# Designing a minibinder against a Vibrionaceae phage tail terminator protein

A tryptophan on a loop is the most distinctive residue of this site on the target, a phage tail terminator protein from Vibrionaceae. Nearby lie strands bearing tyrosines, several acidic side chains and a short helix.

The target sequence is: MIVNTLVRNQVVDRLERTLPPERAITVISGWQVIDANQDTPAILVYQDTGDLNEQYVSDDERYDGLLMVSVYCAGTSSDDELDVIGELVREALPQRTRFPGVCTLYRNAFQYERSESGVYRALHLTHPYQSEQS

The starting binder, 70 residues long, is: MVRVHIIYDVRTDKMMVIPESSPVVRLFLRHARRQGARIYTMEVEREAYNATPEFYARARRIAERLRRAR

Every structure and outcome here is computed, and none is measured. Each candidate is made from the best design so far and compared with it, and all changes are in the binder.

## The binder's strands and the target's short helix

The first candidate is p.Ile7Gln/p.Tyr49Lys. Binder Ile7, on strand 1, only grazes target Trp31 and Val33. Binder Tyr49, on helix 2, hydrogen-bonds to target Ser115 and rests against Glu116 and Ser117.

The pair ranks far lower, and no reliable bound arrangement emerges. Losing the aromatic ring could be responsible, as could putting a polar residue on a strand that may support the fold.

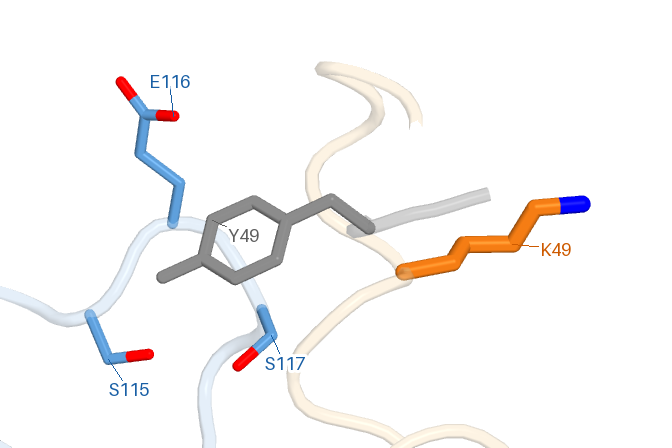
The p.Tyr49Lys change near target Ser115, Glu116 and Ser117, with the variant overlaid on the earlier pose, the old side chain gray, the new one orange and target residues blue. In every panel, a dashed line is a polar contact in that particular model; a bond that most other predictions lack is treated as absent in the text.

In p.Pro19Phe/p.Ala37Ser, both original residues make only glancing contact: binder Pro19, on strand 2, with target Glu113 and Tyr120, and binder Ala37, in a loop, with target Val33.

The predicted effect is strongly negative, so the starting design stays. Again the binder cannot be placed with confidence. Phenylalanine may be too large for proline's space, though the serine cannot be ruled out.

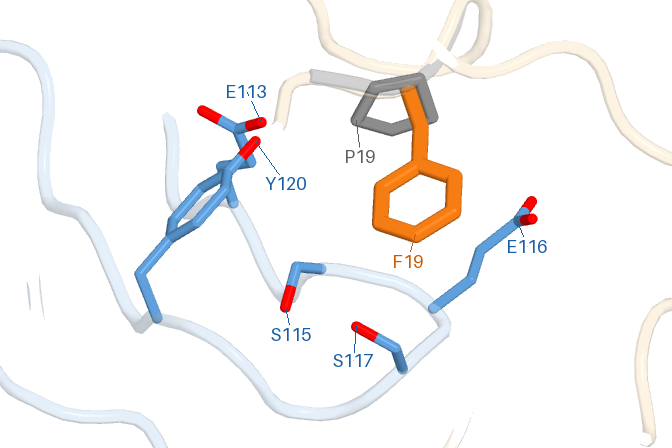
The p.Pro19Phe change beside target Glu113, Tyr120 and the short helix.

## The aromatic patch and its polar rim

Binder Phe28, on helix 1, lies against target Trp31, Tyr46 and Tyr72. The change p.Phe28His puts a smaller, polar ring there.

It is predicted to improve binding and is carried forward. Histidine still lies against target Trp31 and Tyr46, and it hydrogen-bonds to Trp31 and Tyr72. Elsewhere, binder Pro19 settles onto target Tyr120 and binder Asn50 onto target Glu116. Tryptophan and tyrosine carry polar groups on their rings, so a ring that can hydrogen-bond plausibly suits them better than plain hydrocarbon.

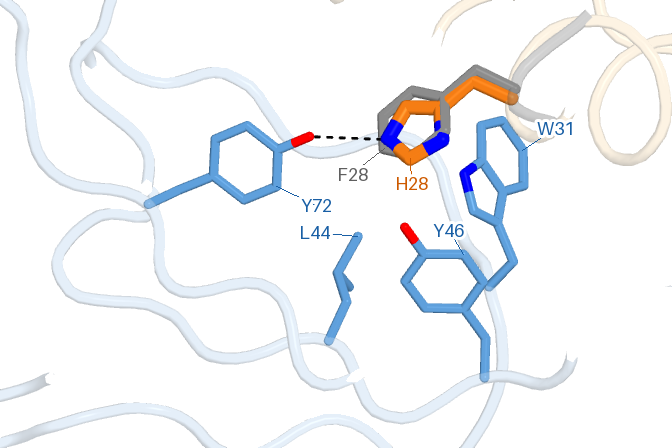
The p.Phe28His change among target Trp31, Leu44, Tyr46 and Tyr72.

On helix 3, p.Tyr56Val replaces a tyrosine that hydrogen-bonds to target Asp35 and contacts Asn37.

This is predicted to be harmless, but brings no gain and is not kept. Valine only brushes target Asn37 and Val119. The tyrosine's hydrogen bond apparently adds little, perhaps because water serves the aspartate equally well.

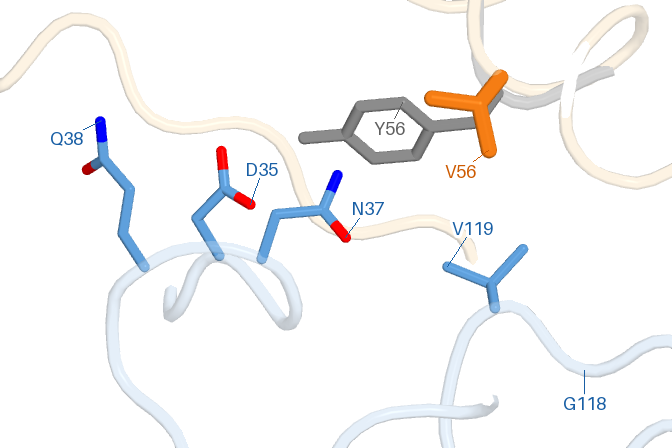
The p.Tyr56Val change near target Asp35, Asn37 and Val119.

With p.His28Leu, an aliphatic side chain replaces the ring that hydrogen-bonds to target Trp31 and Tyr72 and touches Tyr46.

The candidate ranks lower. Leucine keeps contact with target Trp31 and Tyr46, but its side chain cannot hydrogen-bond. As with phenylalanine, hydrophobic contact seems to supply only part of what this patch can use.

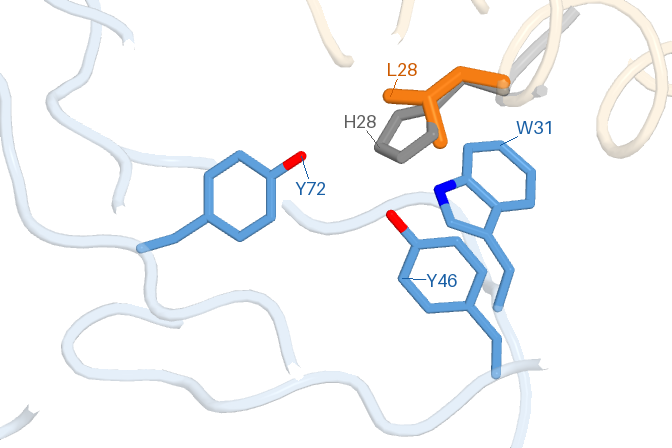
The p.His28Leu change facing target Trp31, Tyr46 and Tyr72.

Further along helix 1, binder Arg30 forms a salt bridge with target Asp48. The next candidate is p.Arg30Pro.

Its predicted effect is neutral, and arginine stays. Proline makes no lasting target contact, while binder Met16 picks up target Val33 and binder Leu27 picks up target Met68. The salt bridge may be dispensable, or those gains may offset it. Proline usually strains a helix, so this tolerance should not be generalized.

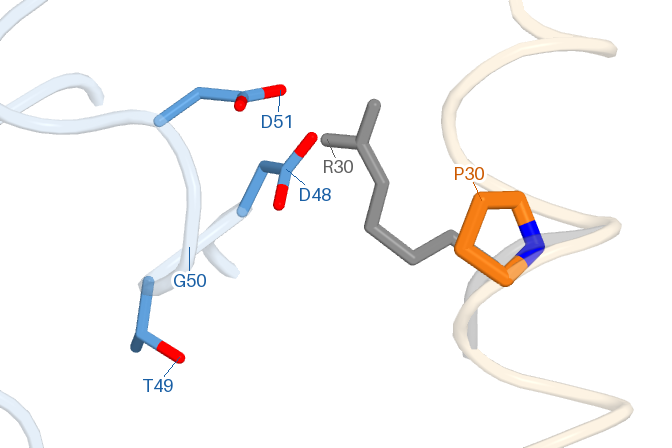
The p.Arg30Pro change by the target loop from Asp48 to Asp51.

The pair p.Met15Phe/p.Arg34Gln alters two marginal positions. Binder Met15, on strand 2, skims target Val33, Ile34 and Asp35, while binder Arg34, on helix 1, just reaches target Thr49.

It ranks about the same and is not adopted. Phenylalanine skims the same residues, and glutamine finds no consistent partner. Little interface seems to be gained or lost.

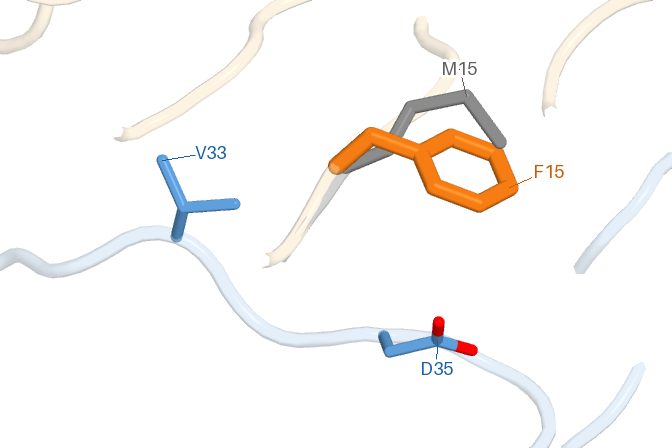
The p.Met15Phe change next to target Val33 and Asp35.

Binder Leu27, on helix 1, sits against target Tyr46 and Asp48, and p.Leu27Glu makes it acidic.

Predicted binding is essentially unchanged, so leucine remains. Glutamate keeps the contact with target Asp48 but loses Tyr46. Neighboring acids might be expected to repel, but binder Arg30 now also leans on target Asp48 and may soften that cost.

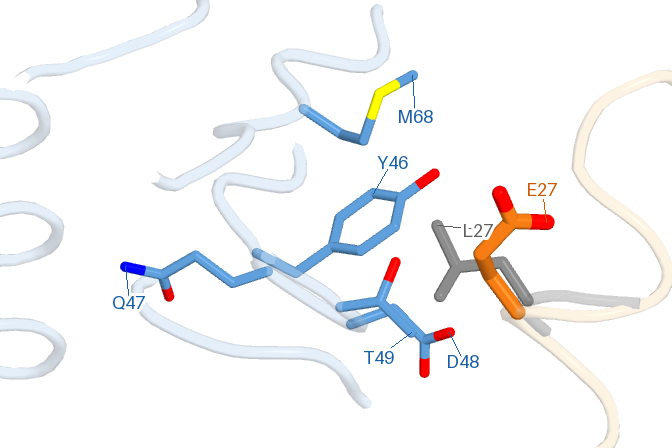
The p.Leu27Glu change with target Tyr46, Asp48 and Met68.

In the loop before helix 1, p.Val24Ala trims a side chain that rests on target His124.

This is predicted to be very harmful. Alanine still touches target His124, but binder His28 loses its hydrogen bond to target Trp31 and its contact with Tyr46, and binder Pro19 comes away from target Tyr120. Valine's bulk probably helps seat this whole stretch of the binder, so a small truncation is felt well beyond its own position.

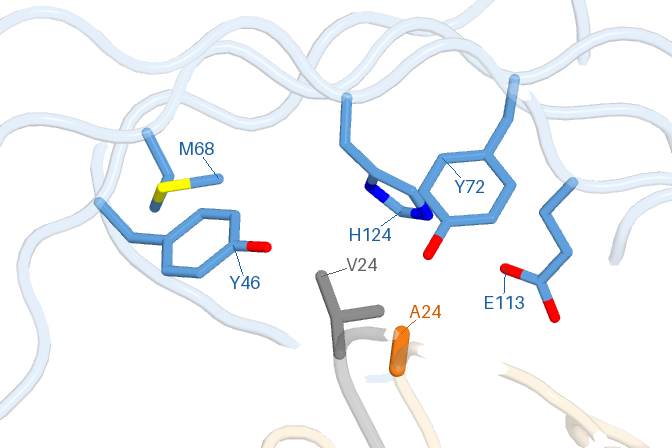
The p.Val24Ala change near target His124, Tyr46, Met68 and Tyr72.

The change p.Met15His puts a polar ring where methionine lightly touches target Val33, Ile34 and Asp35.

It is predicted to impair binding. Histidine makes the same faint contacts, so these do not explain the result. Among shifts elsewhere, binder Pro19 loses target Tyr120 and binder His28 loses target Tyr46. Since the candidate with phenylalanine here holds level, a hydrophobic residue may help keep strand 2 in position.

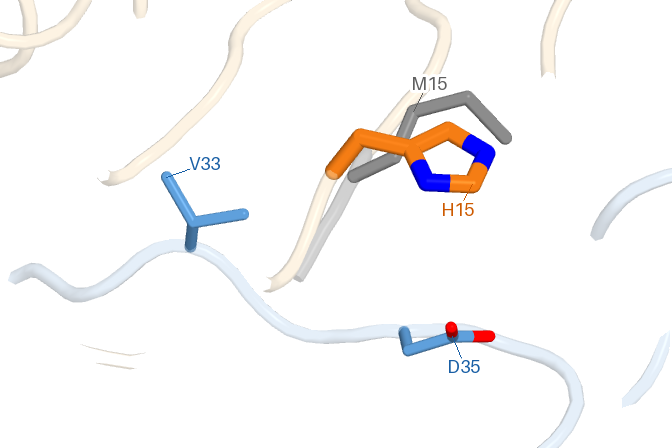
The p.Met15His change alongside target Val33 and Asp35.

Next, p.His28Ile places a beta-branched residue where histidine engages target Trp31, Tyr46 and Tyr72.

The predicted effect is negative. Isoleucine contacts only target Trp31, although binder His31 now reaches target Tyr46. Phenylalanine, leucine and isoleucine all trail histidine at position 28, which supports the inference that hydrogen bonding matters here.

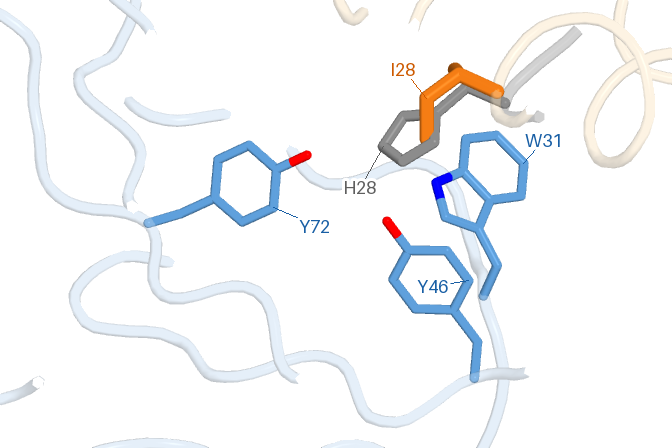
The p.His28Ile change against target Trp31, Tyr46 and Tyr72.

## The target's short helix and tryptophan loop

Binder Asn50, on helix 2, touches target Glu116. The change p.Asn50Leu swaps its amide for a hydrocarbon of similar size.

This candidate ranks higher and becomes the best design so far. Leucine and binder Glu47 both meet target Ser117, and binder His31 gains target Tyr46, while binder Thr52 gives up its hydrogen bond to the target's Ser117 backbone. Leucine favors helices more than asparagine does and sheds water more easily, and either property could contribute.

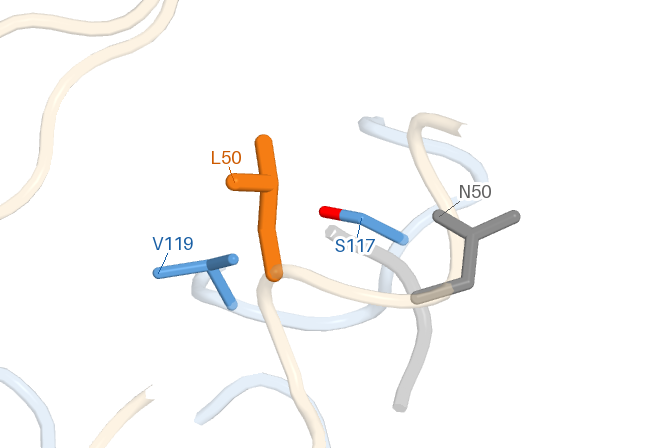
The p.Asn50Leu change near target Ser117 and Val119, with the old binder overlaid on the new pose.

On helix 1, p.His31Met replaces a histidine that contacts target Trp31 and Tyr46 and hydrogen-bonds to the backbone of target Gln47.

The change is predicted to be harmful. Methionine retains only target Trp31, while binder Met16 adds contacts with target Trp31 and Val33. Those gains probably fail to repay the lost hydrogen bond and tyrosine contact.

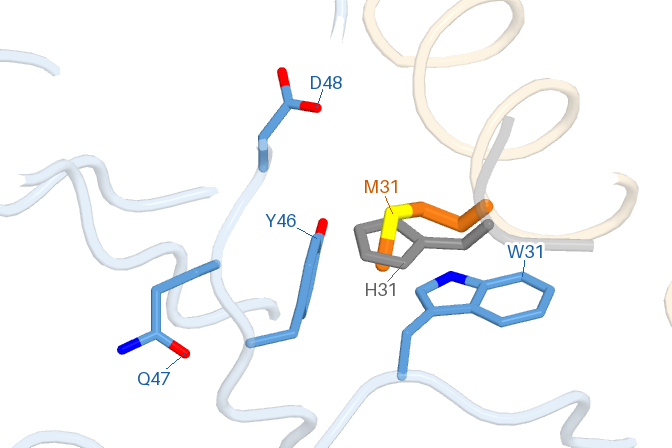
The p.His31Met change among target Trp31, Tyr46, Gln47 and Asp48.

The candidate p.His31Met/p.Thr52Val replaces that same histidine along with binder Thr52, on helix 3, which at this point has no stable partner on the target.

Together they are predicted to be helpful, and both are carried forward. Binder Met31 again touches only target Trp31. Binder Val52 nestles against target Gly118 and Val119, and binder Tyr49 gains a hydrogen bond to the target's Ser117 backbone.

Because p.His31Met alone ranks lower on the same background, the credit points to valine. It has threonine's shape with a methyl in place of the hydroxyl, which likely suits this nonpolar spot.

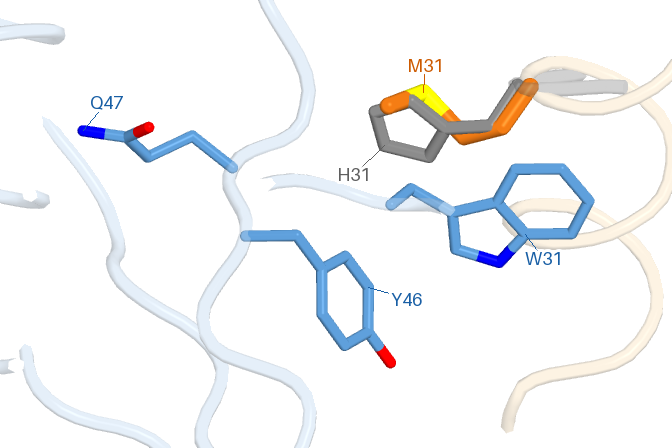
The p.His31Met change of the paired candidate, with target Trp31, Tyr46 and Gln47.

## Strand 2 and the binder's flanking tyrosines

In p.Ile7Glu/p.Pro19Met, the isoleucine being replaced lies at the fringe of target Trp31 and Val33, and the proline rests on target Tyr120.

This candidate ranks far lower, with no dependable model of the complex. Each position has now appeared in two strongly unfavorable pairs, but neither has been changed alone. A charge on strand 1 and the loss of proline's rigidity are both possible causes.

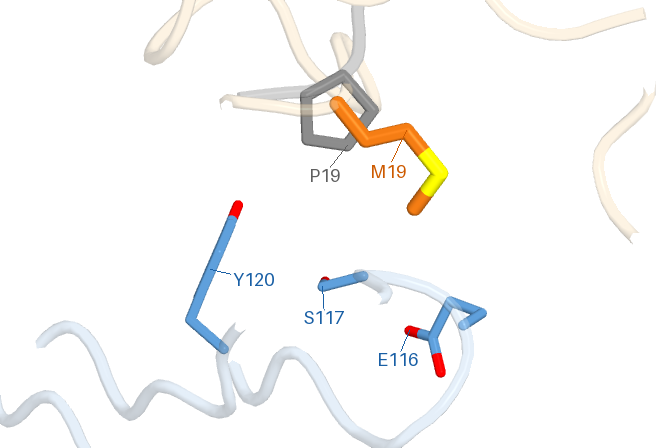
The p.Pro19Met change near target Glu116, Ser117 and Tyr120, with the variant overlaid on the earlier pose.

Binder Tyr49 lies along target Ser117 and Gly118, hydrogen-bonding to the serine's backbone, while binder Tyr56 bonds to target Asp35 and touches Asn37. The candidate p.Tyr49Trp/p.Tyr56Arg replaces both.

The predicted effect is neutral, and the tyrosines stay. Tryptophan covers target Ser117 and Val119, and arginine hydrogen-bonds to target Asn37. The new contacts may roughly replace the old, consistent with position 56 also tolerating valine.

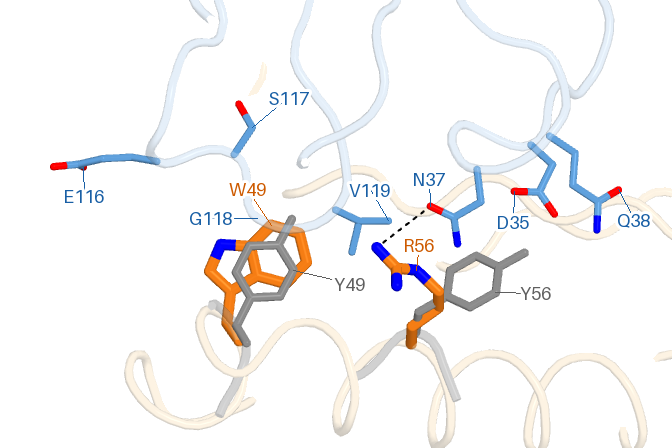
The p.Tyr49Trp/p.Tyr56Arg changes with target Asp35, Asn37, Ser117 and Val119.

On strand 2, binder Met16 fits against target Trp31, Val33 and Ile34, and p.Met16Trp enlarges it.

This is predicted to impair binding severely. Tryptophan keeps those partners and adds target Leu44 and Tyr72, but binder Tyr49 loses its hydrogen bond to the target's Ser117 backbone. The rigid ring may nudge the binder out of position where flexible methionine adapts. Touching more residues need not mean a better fit.

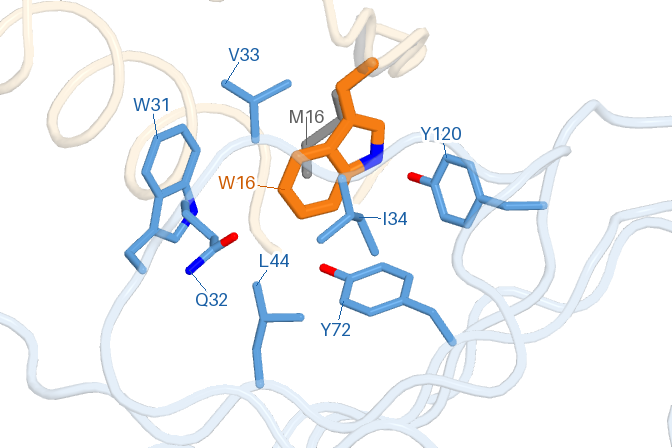
The p.Met16Trp change surrounded by target Trp31, Val33, Ile34, Leu44 and Tyr72.

## The whole interface

The best design overall carries p.Phe28His/p.His31Met/p.Asn50Leu/p.Thr52Val. It ranks far higher than the start, and its interface is predicted with confidence.

Its sequence is: MVRVHIIYDVRTDKMMVIPESSPVVRLHLRMARRQGARIYTMEVEREAYLAVPEFYARARRIAERLRRAR

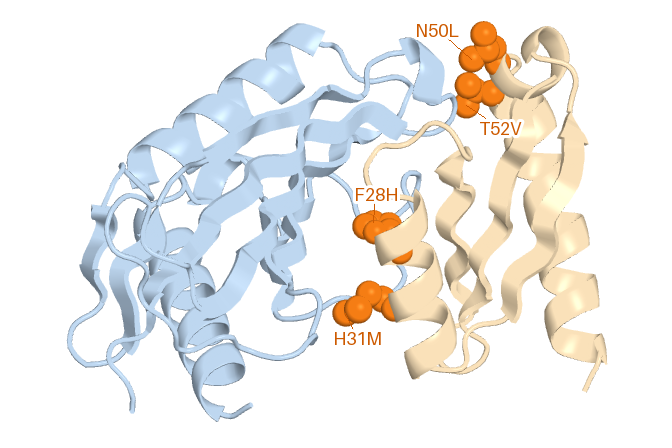
The final complex, with the target pale blue, the binder pale orange and side chains that differ from the start as orange spheres.

The predictions favor a binder that surrounds target Trp31 while also holding the stretch from Glu116 to Tyr120. At binder position 28 they favor histidine, a ring that can hydrogen-bond to the target's aromatics. They also favor valine at 24, flexible methionine at 16, leucine at 50 and a small hydrophobic residue at 52. Methionine at 31 comes along with that last change, although histidine ranks higher in the direct comparison. Position 49 appears to accept either tyrosine or tryptophan, and positions 27, 30, 34 and 56 tolerate the replacements tried.

The predictions argue against purely hydrophobic residues at binder position 28, shrinking 24, a bulky ring at 16 and histidine at 15. On the weaker evidence of paired changes, they also favor leaving binder Ile7 and Pro19 alone and keeping position 49 aromatic.